Biochemist: The target is a DUF3144 domain-containing protein from Gammaproteobacteria: MPEQDSEEFWKLSDQFINLANDLYEKTGDGRVGYALMYAAARFNAFIVASTAGDRGALADEKEEATEYFSGQYRKMFGENLTDYEENFDRYL

The starting minibinder is: MREEIKEAIRELARTGDAEEMIAFGKGLVENPEVSPEEKEELREMIRELAKDPNFINKFLFFRALKRVFKAMGDQELKDFVKEQLRQ

The predicted pose of the binder on its target:
Amino acid sequence: MPEQDSEEFWKLSDQFINLANDLYEKTGDGRVGYALMYAAARFNAFIVASTAGDRGALADEKEEATEYFSGQYRKMFGENLTDYEENFDRYL
Amino acid sequence: MREEIKEAIRELARTGDAEEMIAFGKGLVENPEVSPEEKEELREMIRELAKDPNFINKFLFFRALKRVFKAMGDQELKDFVKEQLRQ
């Protein structure tokens, strides 16, 4: 991730995280994490579909896009778990 | 050469480096075998990568590459691009 663009990315990421925290505090609903994961899937699916060109192109690409986006989530989640593992006493 | 093109694509998929993707895309924009329609799609992706290098734009760039190679009749390179993105 580029360092200069990273600052804007982290601010955007923090907005979603702050919203999740606010919703959890307001509702006590333990499904906030599930809702975030679903929202990300829905929005990224919209980007892929809206730029595919037509239905047939989307259908042909569906399996590849699914594998790619789930792989990216796996990487991000694993990196965050490693960060918590390495900084457990500091963060938690 | 074909092997050099494949190695470049493999490296782009491995690193996701926006500057390297932009440079590769610019080379294709200058290739007379690439249609005006595919050149315009490549130019748009080059602009988006320069503005916001992220994993979503990497996916869309590799989609543009597959479309270029398909339009050129190069099924082998199209399939190779698809295979490299799975990493």

Structural biologist: All the structures here are computed, and every verdict on binding comes from a prediction of the interface, not a measurement.

Biochemist: The first design is F55→Y/K58→F/K82→Y/Q87→N. What do the old residues touch?

Structural biologist: On the binder's helix 4, F55 lies against target Y68, F69, Q72 and M76, with a backbone hydrogen bond to Y68, which K58 grazes. On helix 5, K82 meets target E64, while loop residue Q87 has no partner. Predicted affinity is lower, with no reliable placement, so the start remains the reference. Burying a hydroxyl at 55 or losing charge at 82 could be responsible.

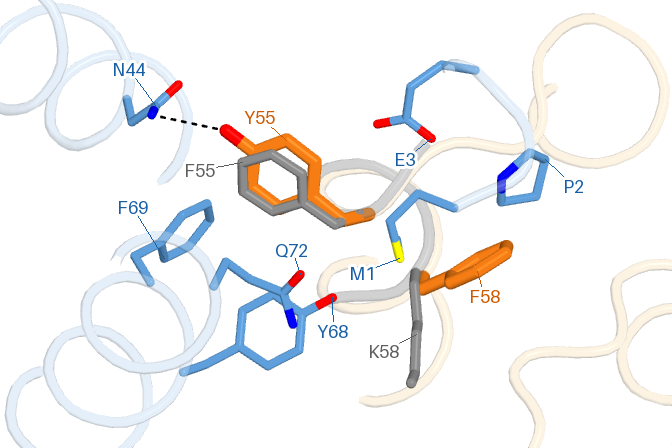
F55→Y and K58→F near target Y68, F69 and Q72, with old side chains gray, new ones orange and target residues blue. Here and below, any dashes link polar atoms that lie close in one sampled model; a bond that most other predictions lack is treated as absent in the text.

Biochemist: What about F62→Y/M72→V/K78→H/L85→M?

Structural biologist: Only L85 holds a contact, against target E64 and Y68. This design has higher predicted affinity and becomes the reference. Y62 now leans on target Y68, M85 keeps just E64, and binder F59 leaves target E61. The new aromatic contact may help, though no swap is isolated.

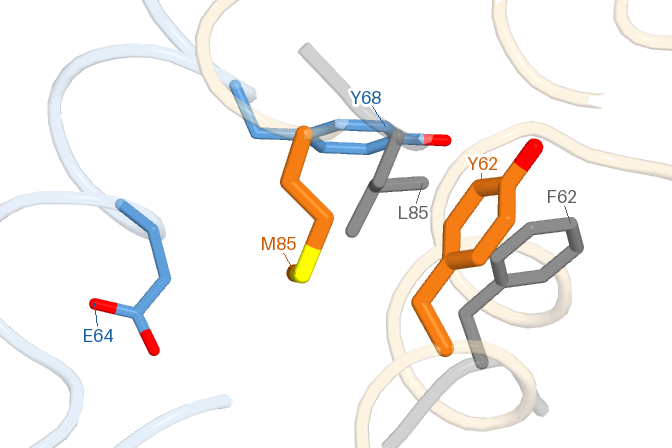
L85→M and F62→Y beside target E64 and Y68.

Biochemist: And P36→E/F55→P/M85→L/R86→S?

Structural biologist: P36 is off the interface, F55 covers target Y68, F69 and Q72, and M85 touches E64. R86 lies along target E63, E64 and E67, forming a salt bridge with E63. Predicted affinity falls. L85 regains Y68, but P55 keeps only Q72 and the backbone bond, and S86 scarcely reaches the glutamates. Losing aromatic packing and a charge pair probably explains it.

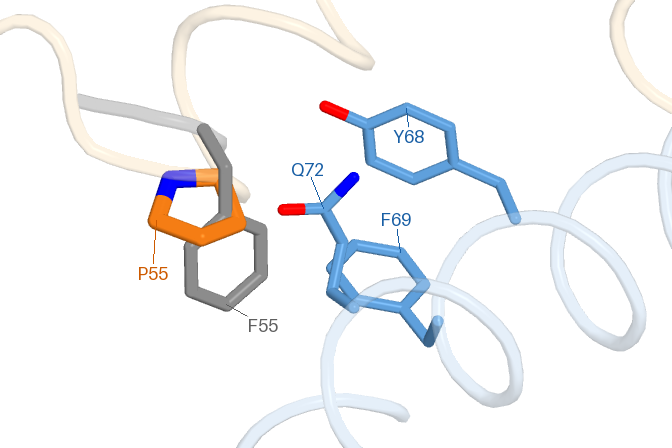
F55→P with target Y68, F69 and Q72.

Biochemist: How does A50→R/F55→P/R63→L/K66→M fare?

Structural biologist: A50 has no partner, and F55 sits on the target's aromatics. R63 hydrogen-bonds to target T51 and the V48 and T51 backbones, touches A52 and pairs with E61. K66 pairs with target E64. Predicted affinity is far lower, and the binder finds no dependable position. The previous design stays docked with P55, so I suspect the lost charges and hydrogen bonds.

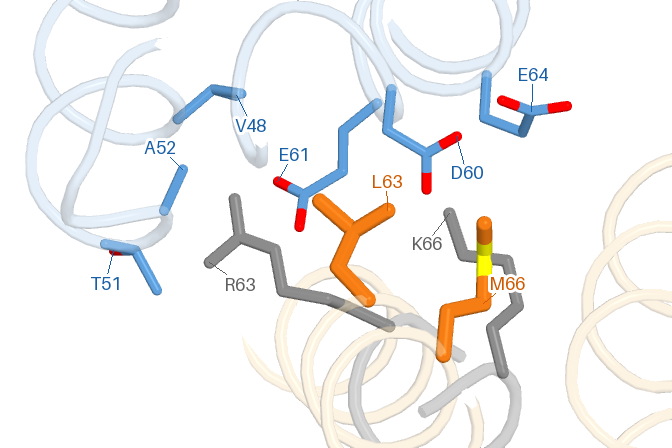
R63→L and K66→M facing target V48, T51, E61 and E64.

Biochemist: Where does R14→K/P36→E/E41→A act?

Structural biologist: On binder helices 1 and 3, with no lasting target contact. Predicted affinity comes out higher, making this the reference. The new residues don't engage the target either, although binder K66 adds a salt bridge to target E61. Any effect is presumably indirect, and the contacts don't reveal which swap matters.

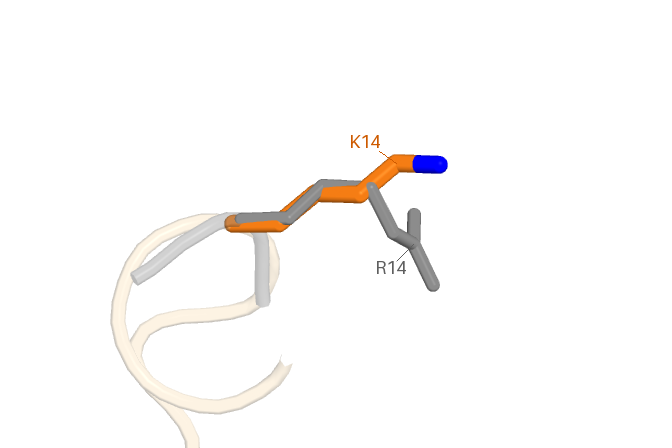
R14→K, with no target residue near enough to draw.

Biochemist: Next is F55→L/F59→L/R67→D/M85→T.

Structural biologist: F55 and F59 share target Y68 and F69, and F59 also covers V48 and A65. R67 hydrogen-bonds to the target's A52 backbone, and M85 touches E64. Predicted affinity drops sharply, leaving no trustworthy complex. Leucines may underfill the hydrophobic patch, and aspartate brings negative charge toward an acidic surface.

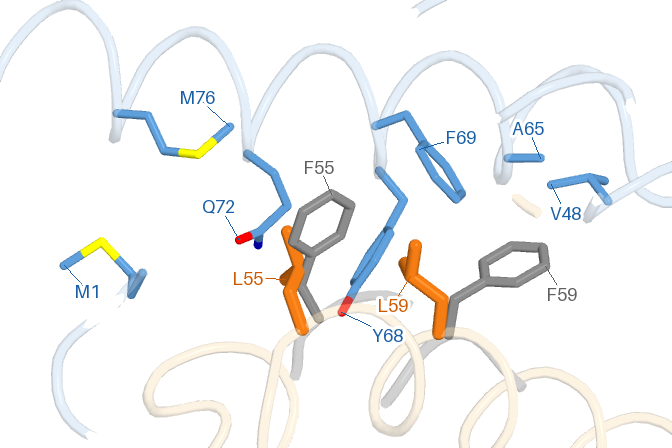
F55→L and F59→L, overlaid on the earlier pose, near target V48, A65, Y68 and F69.

Biochemist: What happens with K58→F/R63→V/K66→N/M85→R?

Structural biologist: K58 skims target Y68, R63 bonds to V48, T51 and E61, K66 bridges E61 and E64, and M85 meets E64. The design is far lower in predicted affinity, its placement uncertain. Valine cannot reproduce arginine's side-chain hydrogen bonds, and asparagine cannot form salt bridges. Both also suit helices poorly, which may contribute.

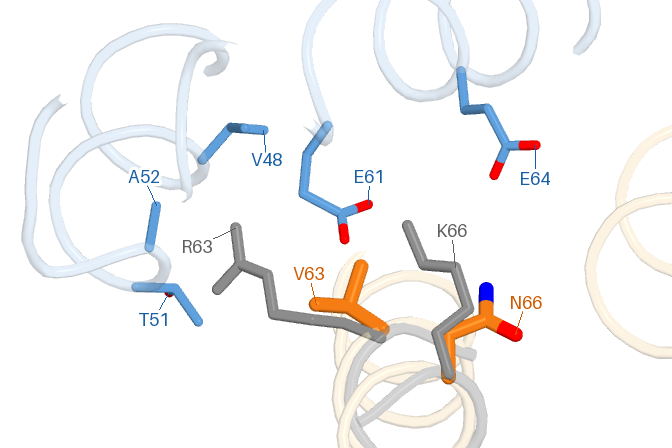
R63→V and K66→N opposite target V48, T51, E61 and E64.

Biochemist: And I56→M/F59→I/R86→Q?

Structural biologist: I56 nestles against target I47 and F69, F59 fills the neighboring patch, and R86 follows E63, E64 and E67. Much lower predicted affinity results, without a credible docking. Positions 56 and 59 stay hydrophobic, so shape may matter there, but the lost charge at 86 is another candidate.

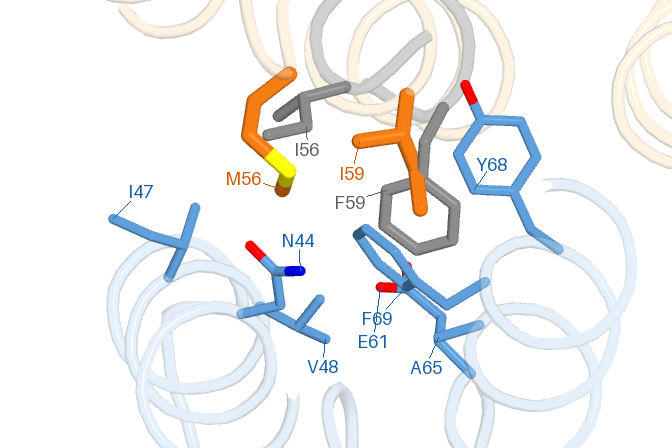
F59→I and I56→M among target I47, V48, A65, Y68 and F69.

Biochemist: What does E48→R/R63→L/K66→R do?

Structural biologist: Binder E48 has no partner, R63 ties into target V48, T51 and E61, and K66 pairs with E61 and E64. Predicted affinity is far lower, and no convincing arrangement emerges. Position 66 stays positive this time, which points toward losing R63, though the other swaps aren't cleared.

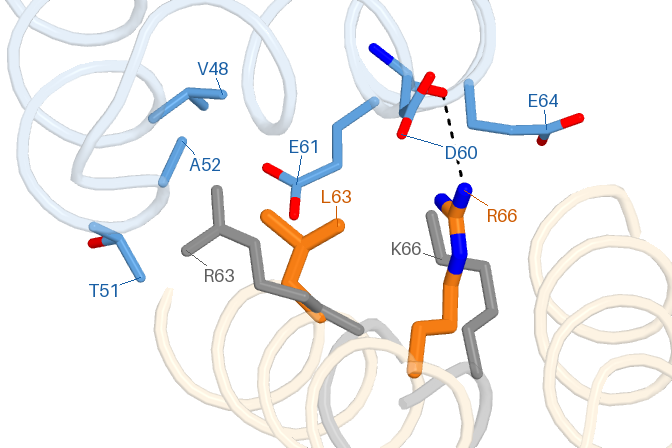
R63→L and K66→R near target V48, T51, E61 and E64.

Biochemist: Take K58→L/Y62→E/R86→A.

Structural biologist: K58 brushes target Y68, Y62 rests on it, and R86 spans E63, E64 and E67. There is a large fall in predicted affinity. The binder still docks, but L58 and E62 only graze Y68, and A86 loses the glutamates. Binder K66 also releases target E61, and K82 its hydrogen bond to the target's D60 backbone. Less packing and a more negative binder probably both hurt.

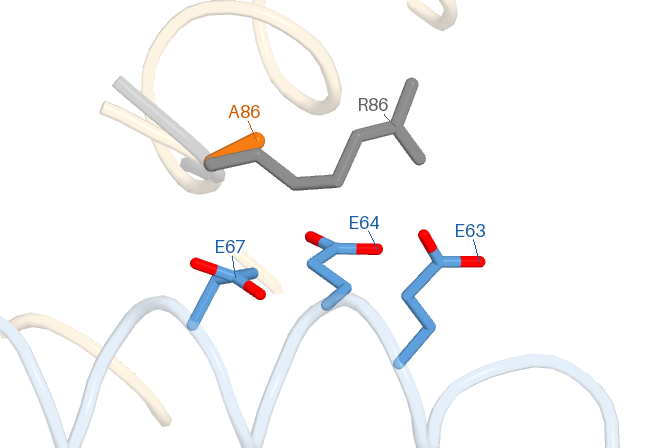
R86→A across from target E63, E64 and E67.

Biochemist: How about F55→Q/I56→V/R86→H?

Structural biologist: F55 and I56 together cover target I47, Y68, F69 and Q72, while R86 meets the glutamates. Predicted affinity ends up much lower, with the binding geometry unresolved. Glutamine is polar, valine shorter and histidine mostly neutral, so both hydrophobic fit and charge attraction could suffer.

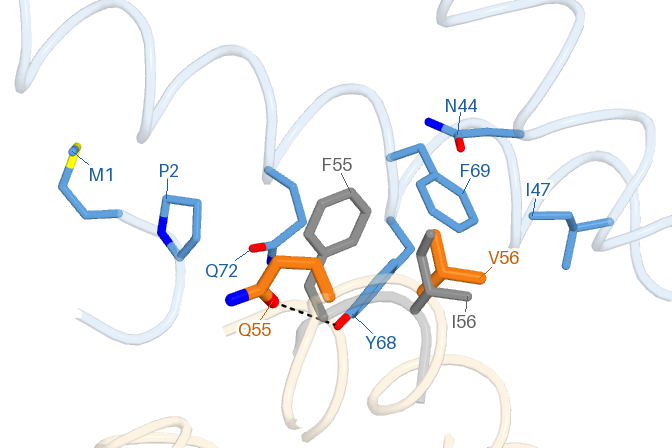
F55→Q and I56→V by target I47, Y68, F69 and Q72.

Biochemist: And F55→L/Y62→K/K82→N?

Structural biologist: F55 and Y62 both press on target Y68, while K82 touches E64 and bonds to the D60 backbone. This gives far lower predicted affinity and no reliable pose. Two rings leave Y68 at once, and asparagine lacks lysine's reach and charge, any of which could matter.

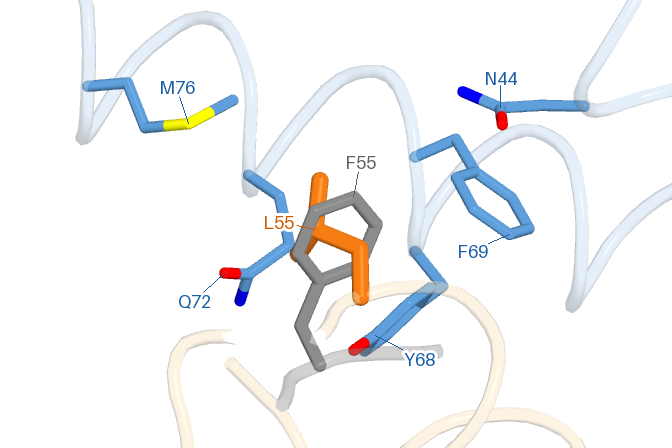
F55→L beside target Y68, F69, Q72 and M76.

Biochemist: What comes of P53→Y/F59→M/R67→Y?

Structural biologist: P53, in a binder loop, touches target Q4. F59 covers V48, A65, Y68 and F69, and R67 bonds to the A52 backbone. Predicted affinity is again much lower, and the docking is uncertain. Flexible methionine may substitute poorly for a flat ring, although the loop change and lost arginine confound that reading.

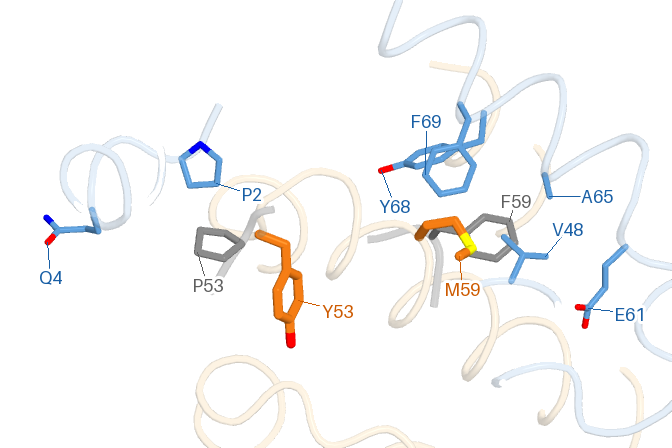
F59→M and P53→Y with target Q4, V48, Y68 and F69.

Biochemist: Then F55→H/F59→I/R86→N?

Structural biologist: The phenylalanines share target Y68 and F69, and R86 lines the glutamates. The design loses heavily in predicted affinity and has no settled position. Histidine keeps a ring, but a smaller, polar one, and isoleucine branches near the backbone. Neither seems suited to this patch, and 86 also loses its charge.

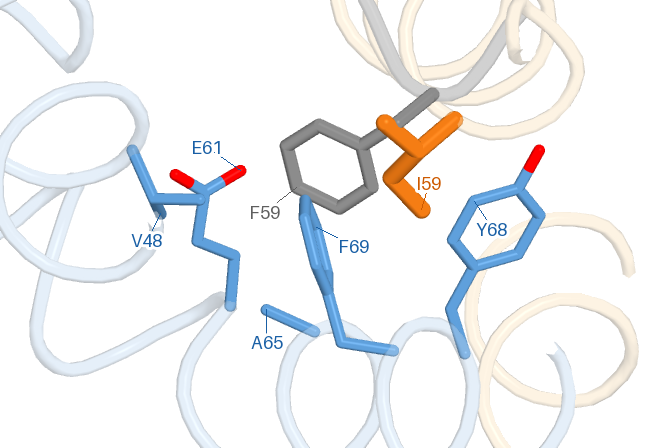
F59→I, overlaid on the earlier pose, near target V48, A65, Y68 and F69.

Biochemist: What about Y62→A/R67→M/R86→Y?

Structural biologist: Y62 contacts target Y68, R67 the A52 backbone, and R86 the E63, E64 and E67 cluster. Predicted affinity is far lower, with no dependable complex. Both phenylalanines remain, which suggests they need support from the surrounding ring and positive charges.

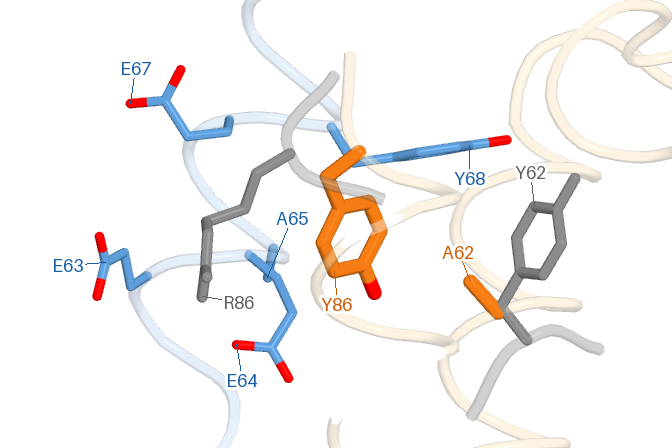
R86→Y and Y62→A, overlaid on the earlier pose, by target E63, E64, E67 and Y68.

Biochemist: And A13→V/E40→R/R86→K?

Structural biologist: A13 and E40 lie outside the interface, and R86 runs along target E63, E64 and E67. Predicted affinity rises, and this becomes the reference. K86 keeps those contacts and forms a salt bridge with E63, although binder K66 lets go of target E61. V13 and R40 stay clear of the target. The new charge pair may help, as may the more positive binder overall.

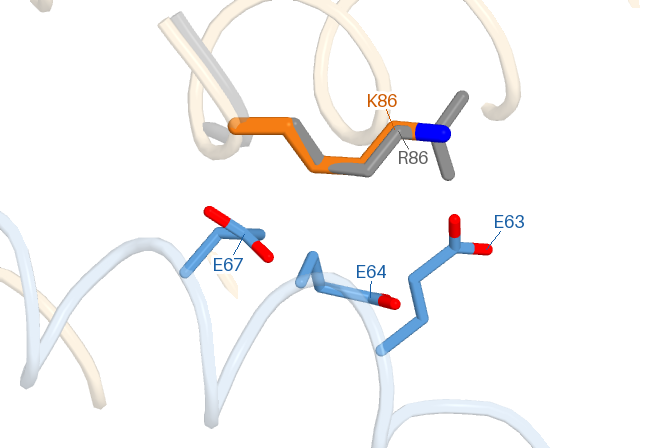
R86→K alongside target E63, E64 and E67.

Biochemist: How does F55→V/F59→K/Y62→F/K66→D do?

Structural biologist: The three rings all meet target Y68, and K66 pairs with target E64. Predicted affinity is far lower, without a believable placement. F62 merely restores the starting residue. Likelier causes are a small valine and a charged lysine on the hydrophobic patch, and an aspartate facing E64.

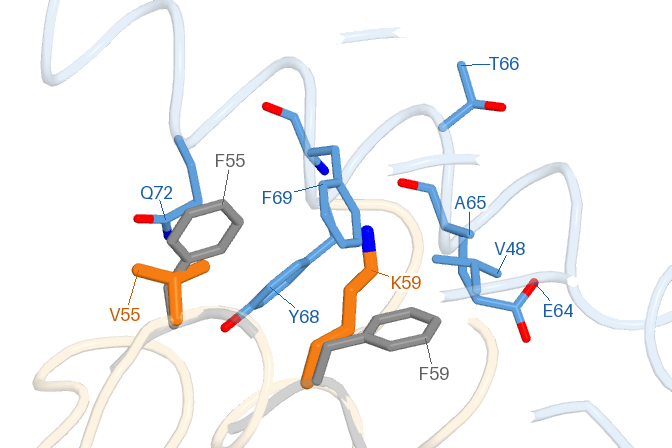
F59→K and F55→V, overlaid on the earlier pose, near target V48, A65, Y68 and F69.

Biochemist: Which design is best overall?

Structural biologist: The one carrying A13→V/R14→K/P36→E/E40→R/E41→A/F62→Y/M72→V/K78→H/L85→M/R86→K. Its predicted affinity is far higher than the start's, and its interface is modelled with confidence. Its sequence is: MREEIKEAIRELVKTGDAEEMIAFGKGLVENPEVSEEEKRALREMIRELAKDPNFINKFLFYRALKRVFKAVGDQELHDFVKEQMKQ

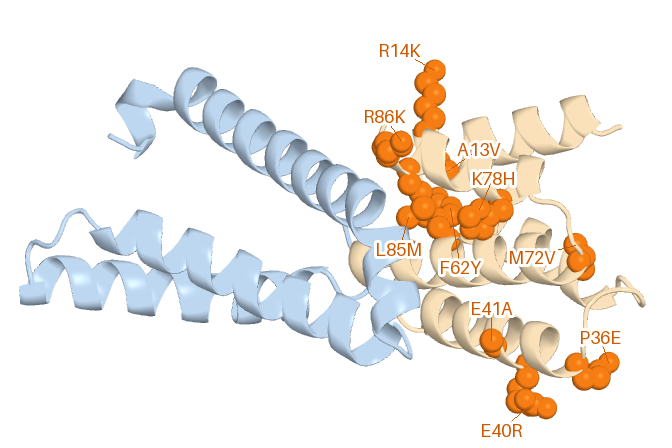
The whole final complex, target pale blue and binder pale orange, with side chains that differ from the start as orange spheres.

Biochemist: So what does this target want from a binder?

Structural biologist: The predictions favor a hydrophobic center bordered by long, positive side chains. Binder F55, I56 and F59 cover the patch formed by target I47, V48, A65, Y68 and F69, with Y62 adding a ring against Y68. R63 supplies hydrogen bonds around target V48 and T51 and pairs with E61, while R67 reaches the A52 backbone. Lysines at 66, 82 and 86 pair with target E63 and E64, and M85 rests against E64.

They disfavor smaller or polar replacements for the rings, removing R63, and neutral or acidic replacements for the positive residues facing the glutamates. Because every design combines several swaps, these preferences are inferred from patterns, and no single swap is tested alone.